Shaping a nanobody against TolA

The nanobody covered a patch of TolA where beta strands lie beside helices, with charged side chains next to a cluster of hydrophobic ones. TolA helps maintain the cell envelope in Enterobacterales.

Target sequence: STTQPPKFYTLDMSSKISSYAAAIKTAVEMQMFEPEAYAGKMCTVRISIQRDGTLNSAIAEGGDPKLCKAAITAVTHAKIPPAPDENTWQIFKNAPLDFR

Starting nanobody: EVQLVESGGGLVQPGGSLRLSCAASGFTFEDYLMSWVRQAPGKGLEWVATIGRILFSTDYVDSVKGRFTISRDNAKKSLYLQMNSLRAEDTAVYYCAASKRPTRDPEGGFDYRGQGTLVTVSS

Structure prediction before any mutation:
């Protein structure tokens, strides 16, 4: 056979990635108050999390200052669940969360 | 190197539907907010919709809410716009655009923008 460089093989990770993203979303949204007050606004908060879901940091990377403050507060109070496996955590360990 | 290639445009009657696609290459697609912007004949650019990273939050210009749906597939490095209930005023060249920061500024807020696909809504 031909010599091929190694390829990163994508397992069927899309359901675990989607499920964990949804879990993070749910945990954070439970801590958002008055989301209608920010209609038409955006904010990106970059989070750093450990494998067990422990939040290391939440830093605004751009957007509406008031929404960004609310988003950081929500992330800080959220109970982010543990990642389901190492590969999923690697995707989310330093993740940009886009709020509206 | 970086490419954003739109497809799916065409001629459609009012009330019809079209699905636009945008294929991305040459950058880490999942690290970017992805947007559609459009330019009607003789007009300036207008931001249409944005979909976020990770949470896949979506935002739309008011004139398309309820009719257009933005989506993304990070495995396929692709962005989509489902356009339903099309109107004559939706006639435009539609561009795929990428940014690392949230933006509605169609002229200066994007790191990358494609060449566009033409949508014509006419009887």
């Amino acid at each position: 056979s031909t010599t091929q460089p190694p390829k990163f093989y994508t397992l069927d990770m899309s359901s675990k990635i989607s499920s964990y993203a949804a879990a993070i979303k749910t945990a954070v949204e439970m801590q958002m108050f008055e989301p209608e007050a920010y209609a038409g606004k955006m904010c990106t908060v970059r989070i750093s999390i450990q494998r067990d879901g422990t939040l290391n940091s939440a830093i605004a990377e751009g957007g509406d200052p008031k929404l960004c403050k609310a988003a950081i507060t929500a992330v800080t109070h959220a109970k982010i669940p543990p990642a389901p496996d190492e590969n999923t955590w690697q995707i989310f360990k330093n993740a940009p969360l886009d709020f509206r | 190197e970086v490419q954003l290639v739109e497809s799916g445009g065409g001629l459609v009657q009012p009330g019809g539907s079209l699905r636009l696609s945008c294929a991305a290459s040459g950058f880490t697609f999942e690290d970017y907010l992805m947007s559609w912007v459009r330019q009607a004949p003789g007009k300036g650019l207008e931001w249409v919709a944005t979909i976020g990273r990770i949470l896949f939050s979506t935002d739309y210009v008011d004139s398309v809410k309820g009719r257009f749906t933005i989506s993304r597939d990070n495995a396929k490095k692709s962005l989509y716009l489902q356009m339903n209930s099309l109107r004559a005023e939706d006639t435009a060249v539609y561009y795929c655009a990428a940014s690392k920061r949230p933006t509605r500024d169609p002229e200066g807020g994007f790191d990358y923008r494609g060449q566009g696909t033409l949508v014509t809504v006419s009887s």

Every structure here, and every verdict on whether binding rose, fell or held, was computed rather than measured. Each variant was made from the incumbent, the best design at that point, and compared with it. Mutations are always in the nanobody, and numbering runs sequentially along each chain, without an antibody scheme.

L33F enlarged a CDR1 leucine that rested against TolA's D98. For this variant, predicted binding deteriorated sharply. The complex could not be modelled with confidence, so the new contacts were unknown, but a rigid ring may have fitted poorly in the leucine's place.

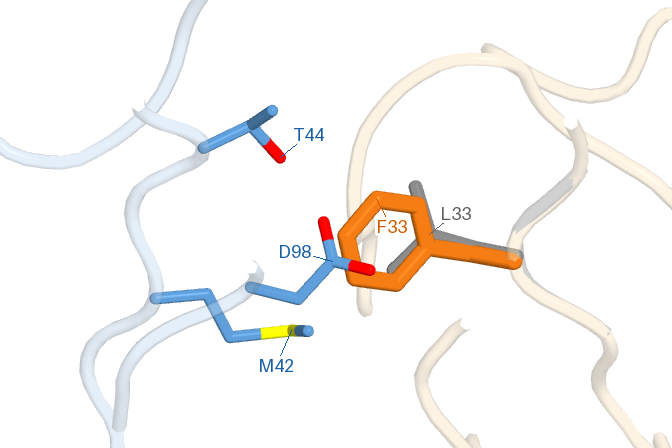
L33F laid onto the incumbent's pose, with the old side chain in gray, the new one in orange and TolA's M42, T44 and D98 in blue. Here and below, any dashes link polar atoms that lie close in one sampled model; a bond that most other predictions lack is treated as absent in the text.

R53W replaced a CDR2 arginine that formed a salt bridge with TolA's D98, hydrogen-bonded to its T44 and lay against its P96, close to the like charge of its R46. The mutation was predicted to be very harmful. No reliable pose emerged. Tryptophan cannot form a salt bridge, and that loss probably outweighed any relief from charge repulsion.

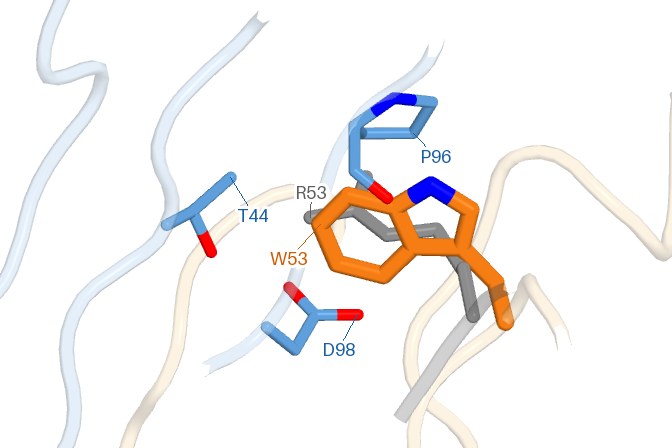
R53W laid onto the incumbent's pose, with TolA's T44, P96 and D98.

I54T put threonine in place of a CDR2 isoleucine nestled among TolA's F92, A95, P96 and L97. It impaired predicted binding severely and left the nanobody's placement uncertain. A smaller, polar side chain was probably a poor match for this greasy patch.

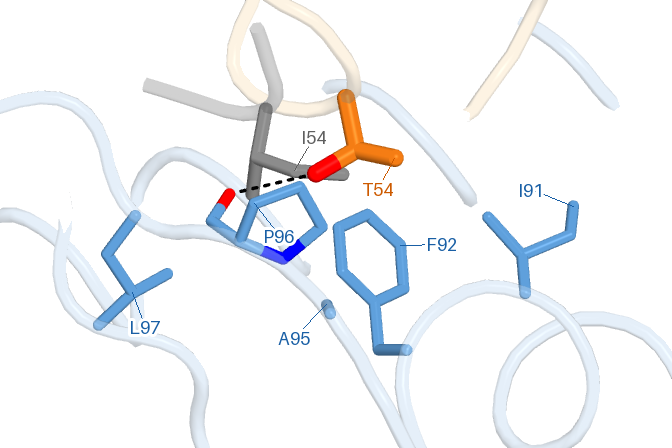
I54T among TolA's F92, A95, P96 and L97.

R101Y changed a CDR3 arginine that hydrogen-bonded to the backbone of TolA's E61. In the prediction, the change seemed to hurt badly. The tyrosine's contacts could not be established, leaving the loss of that bond as only a tentative explanation.

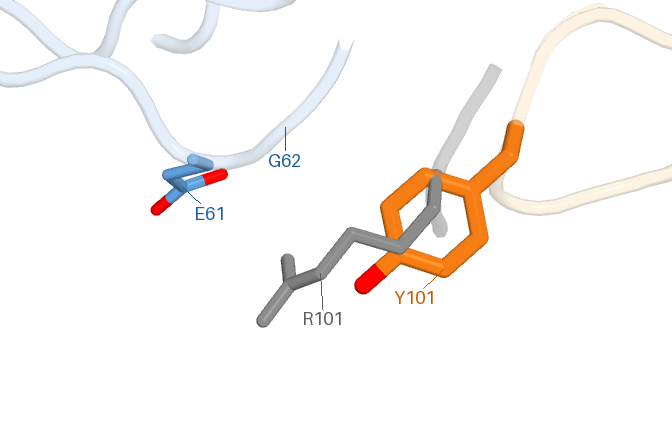
R101Y near TolA's E61 and G62.

R53F put phenylalanine in place of the arginine paired with TolA's D98. There was reason to expect much weaker binding. The model settled on no trustworthy arrangement, and, as with tryptophan, an aromatic ring apparently could not stand in for arginine's charge and hydrogen bonding.

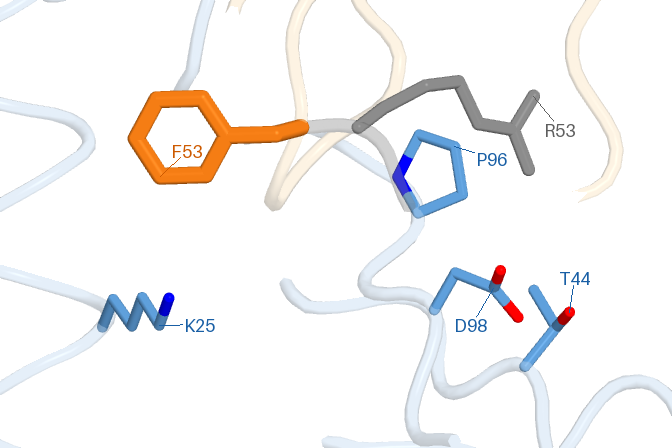
R53F with TolA's K25, T44, P96 and D98.

D59E lengthened by one carbon the CDR2 aspartate that formed a salt bridge with TolA's R100. With this mutation applied, binding was predicted to drop steeply. There was no dependable structure to inspect, but because the charge was preserved, the result suggested that the acid's reach and orientation mattered.

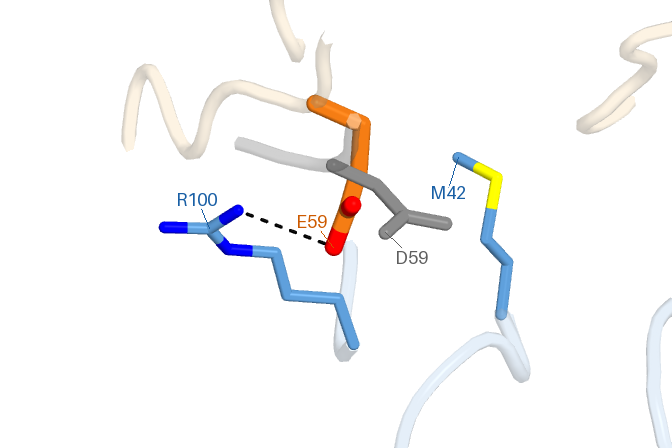
D59E beside TolA's M42 and R100.

I54W placed tryptophan where isoleucine met the hydrophobic patch around TolA's F92 and L97. For this variant, computed binding worsened greatly. The pose was unresolved, though a plausible reading was that the large double ring, despite being hydrophobic, did not fit.

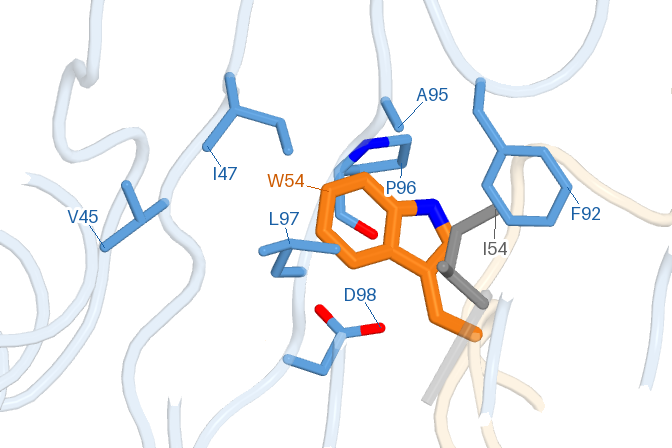
I54W laid onto the incumbent's pose, with TolA residues including V45, I47, F92 and L97.

T58I altered a CDR2 threonine whose backbone hydrogen-bonded to TolA's R100. It was highly detrimental to predicted binding, and no convincing complex was found. The contacts did not explain this, since isoleucine offers the same backbone groups.

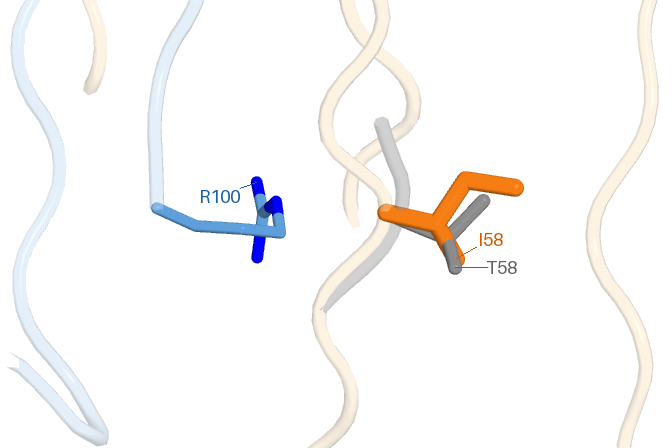
T58I laid onto the incumbent's pose, with TolA's R100.

I54V trimmed a single carbon from the isoleucine touching TolA's F92, A95, P96 and L97. This impaired modelled binding greatly. The valine could not be placed reliably, but together with threonine and tryptophan it suggested that the patch was selective about size and shape.

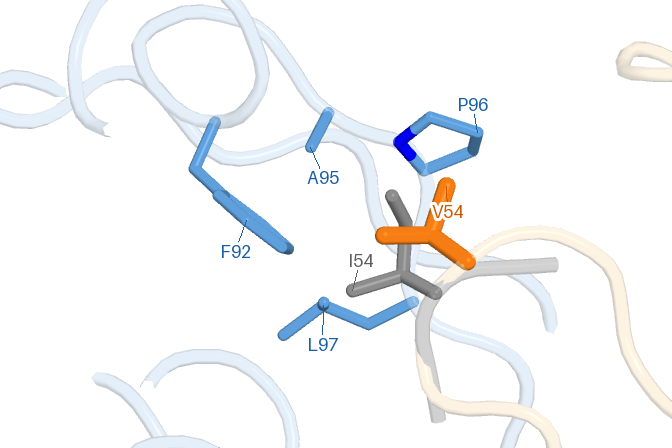
I54V with TolA's F92, A95, P96 and L97.

L33R introduced a positive charge where leucine leaned on TolA's D98. The change seemed to hurt considerably, with predicted binding far lower and the pose in doubt. An opposite charge nearby does not guarantee a salt bridge, and arginine, like phenylalanine, may have been too large here.

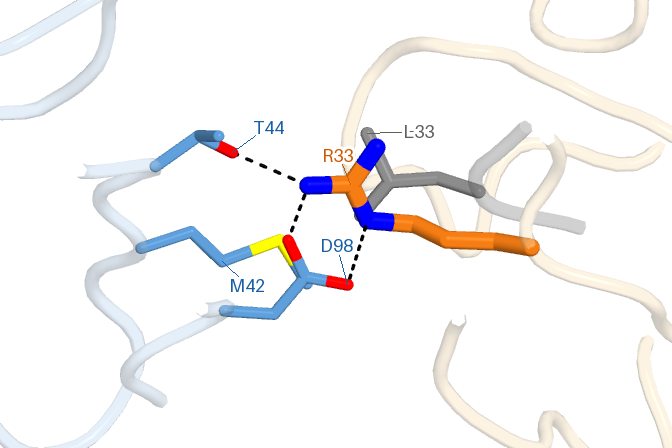
L33R near TolA's M42, T44 and D98.

L55R replaced a CDR2 leucine that lay against TolA's K25 and L97. The calculation gave reason to expect far weaker binding. It yielded no credible pose, but arginine would probably have sacrificed hydrophobic contact while bringing a positive charge close to the target's lysine.

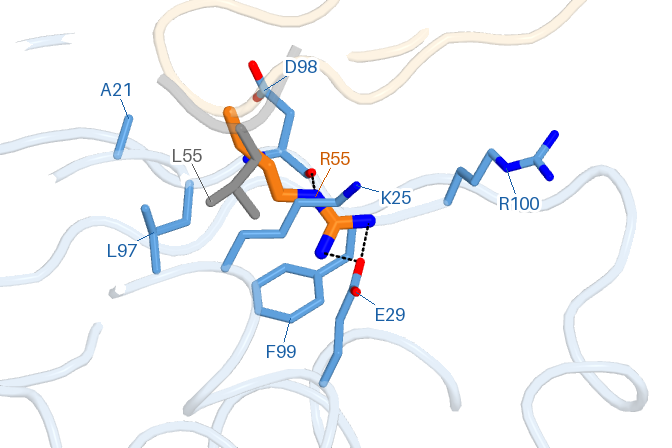
L55R with TolA residues including K25, E29, L97 and F99.

E30I swapped a CDR1 glutamate with no consistent target contact for isoleucine. With this mutation, binding was predicted to rise substantially, and the variant became the incumbent. The isoleucine settled against TolA's I91, probably extending the hydrophobic part of the interface. The pose also shifted, bringing the nanobody's framework residue A75 onto TolA's S14. Hydrogen bonds from the nanobody's R53, T58 and R101 to TolA's T44, R100 and E61, respectively, disappeared, so these appeared dispensable in the new arrangement.

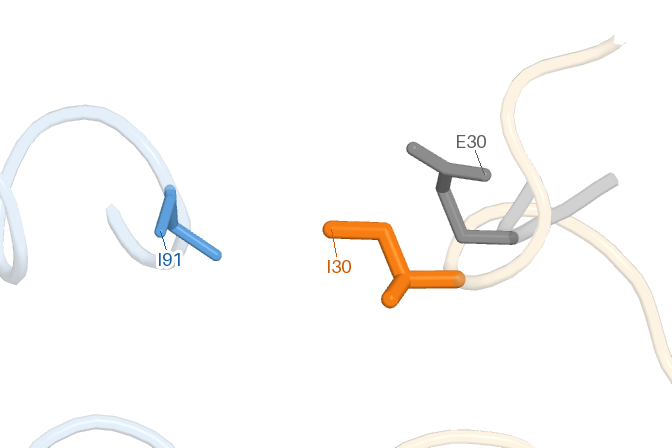
E30I beside TolA's I91.

I54T was then made on the E30I background, where the original isoleucine still touched TolA's F92, A95, P96 and L97. Predicted binding deteriorated sharply. Threonine kept contact with the target's F92 and L97 and hydrogen-bonded to the backbone of its P96. The pose moved, restoring the bond from the nanobody's R53 to TolA's T44 but breaking the framework contact with TolA's S14. The added hydrogen bonds apparently did not repay the loss of hydrophobic packing.

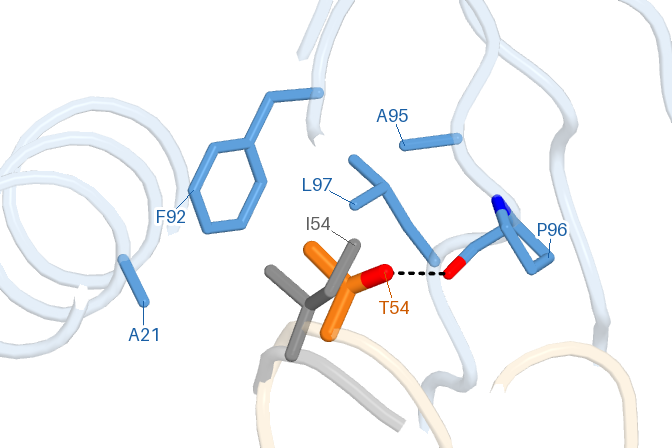
I54T with TolA's A21, F92, A95, P96 and L97.

L55Y put tyrosine in place of the leucine that now sat among TolA's K25, L97 and F99. It was very harmful to computed binding, and the geometry of the complex became uncertain. Tyrosine and arginine are both larger and more polar than leucine, and either property could have been the problem.

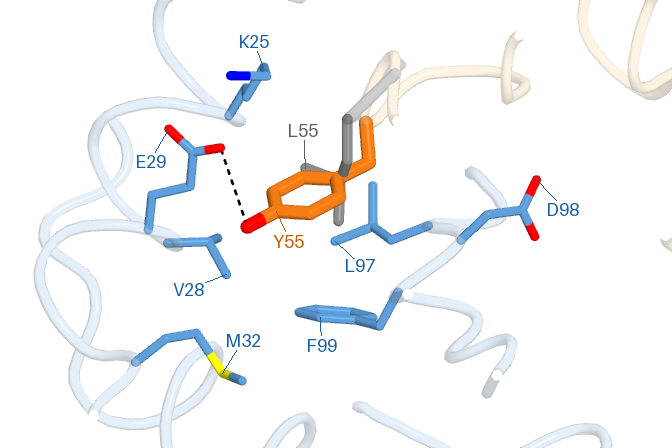
L55Y with TolA residues including K25, V28, L97 and F99.

T28L replaced a CDR1 threonine that had no lasting contact with TolA. It improved predicted binding and joined E30I in the incumbent. The leucine made no steady contact either, although the backbone of the nanobody's L55 gained a hydrogen bond to TolA's K25. The effect may have been indirect, as contacts at the mutated position did not account for it.

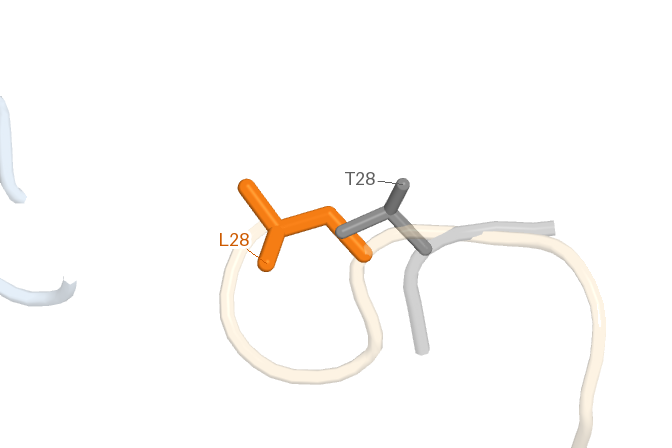
T28L, with no TolA residue close enough to be drawn.

P102Y exchanged a CDR3 proline resting on TolA's M42 for tyrosine. The change seemed to do almost nothing to predicted binding and was not carried forward. Tyrosine touched the same methionine, suggesting that either ring could supply this contact.

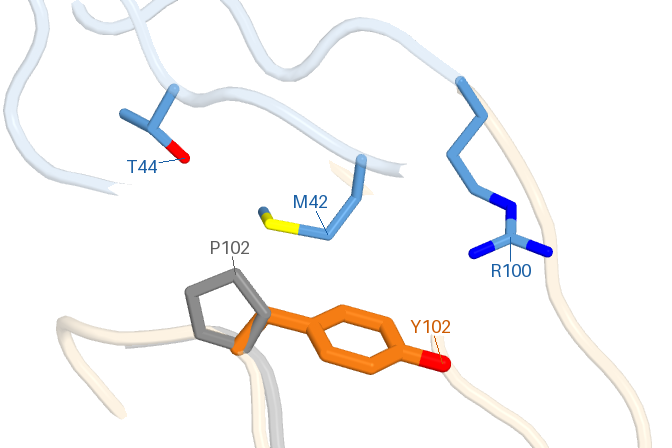
P102Y near TolA's M42, T44 and R100.

L33Y substituted tyrosine for the leucine next to TolA's D98. There was reason to expect much weaker binding, and no pose could be trusted. Phenylalanine, arginine and tyrosine differ in chemistry but all exceed leucine in size, so limited room was the simplest inference.

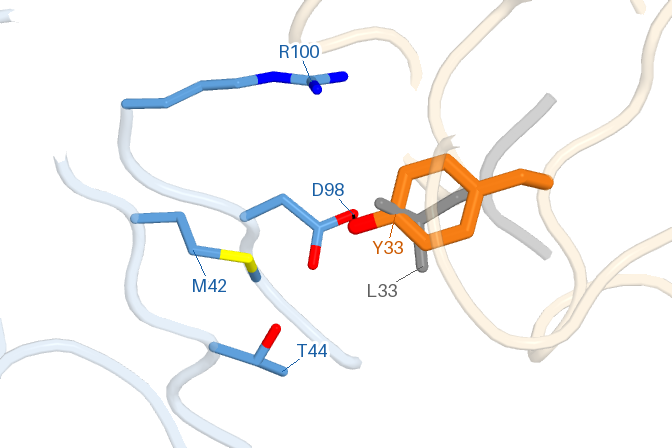
L33Y with TolA's M42, T44, D98 and R100.

F56D turned a CDR2 phenylalanine without a stable target contact into aspartate. Binding was predicted to go up, and the mutation entered the incumbent alongside T28L/E30I. The aspartate only grazed TolA's K25. The nanobody's R53 gained a backbone-to-backbone hydrogen bond with TolA's D98, while its L55 lost the backbone bond to TolA's K25. A negative charge near the lysine, or better seating of the loop along the target strand, may have accounted for the gain.

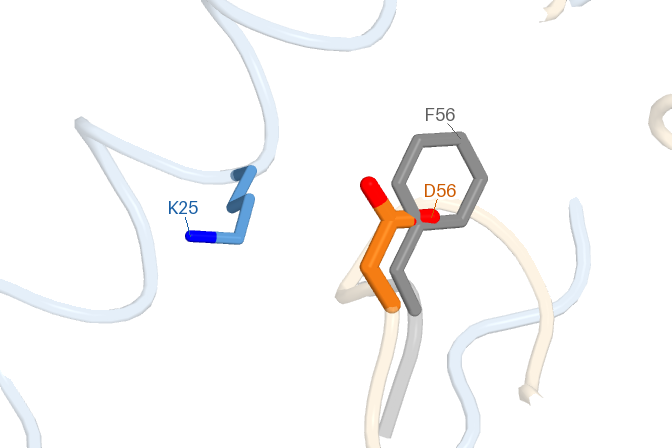
F56D beside TolA's K25.

R53G removed the side chain of the arginine that lay across TolA's P96 and held its D98 through a salt bridge and backbone hydrogen bonds. For this variant, modelled binding deteriorated greatly. Glycine kept no steady contact, and the nanobody's I30, I54 and L55 lost their respective contacts with TolA's I91, P96 and V28. New interactions, including a salt bridge from the nanobody's D56 to TolA's K25, did not compensate. The arginine probably helped position the surrounding interface as well as pairing with the target's acid.

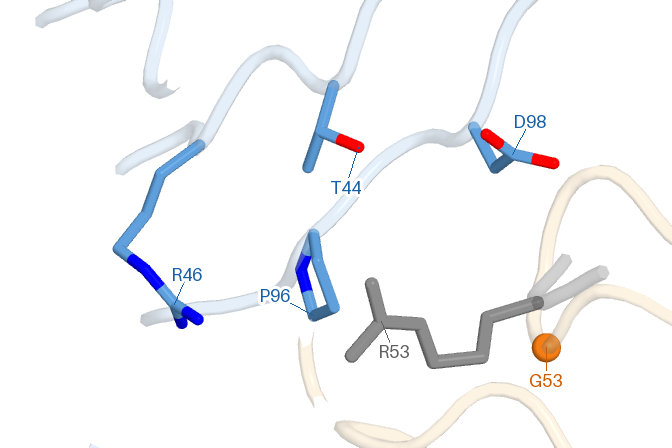
R53G with TolA's T44, R46, P96 and D98.

The best design overall was T28L/E30I/F56D, with a confidently modelled interface and far better predicted binding than the start.

Final nanobody: EVQLVESGGGLVQPGGSLRLSCAASGFLFIDYLMSWVRQAPGKGLEWVATIGRILDSTDYVDSVKGRFTISRDNAKKSLYLQMNSLRAEDTAVYYCAASKRPTRDPEGGFDYRGQGTLVTVSS

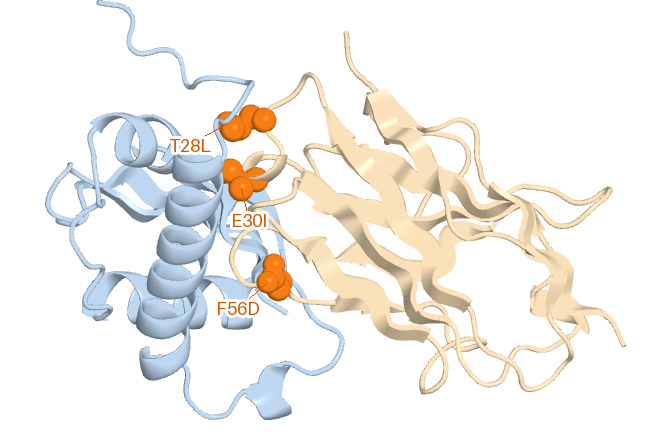
The final complex, with TolA in pale blue, the nanobody in pale orange and the side chains of T28L/E30I/F56D as orange spheres.

The predictions favored a binder that laid CDR2 along the TolA strand around D98. They preferred arginine at nanobody position 53 to pair with that aspartate, and a short acid at 59 to meet TolA's R100. Isoleucine at 54 suited the target's I24, F92, P96 and L97, while leucine at 55 suited its K25, V28, L97 and F99. The final model also had the nanobody's S57 bonding to the backbone of TolA's D98 and its D31 pairing with TolA's R46, though neither position was varied.

The predicted gains came around that core: hydrophobic side chains at nanobody positions 28 and 30, both touching TolA's I91 in the final model, and aspartate at 56 near TolA's K25. Nanobody position 102 accepted proline or tyrosine. The predictions argued against extra bulk at 33, losing the arginine at 53, resizing 54 or making it polar, larger polar residues at 55, and a longer acid at 59. For less clear reasons, they also disfavored T58I and R101Y in the starting design.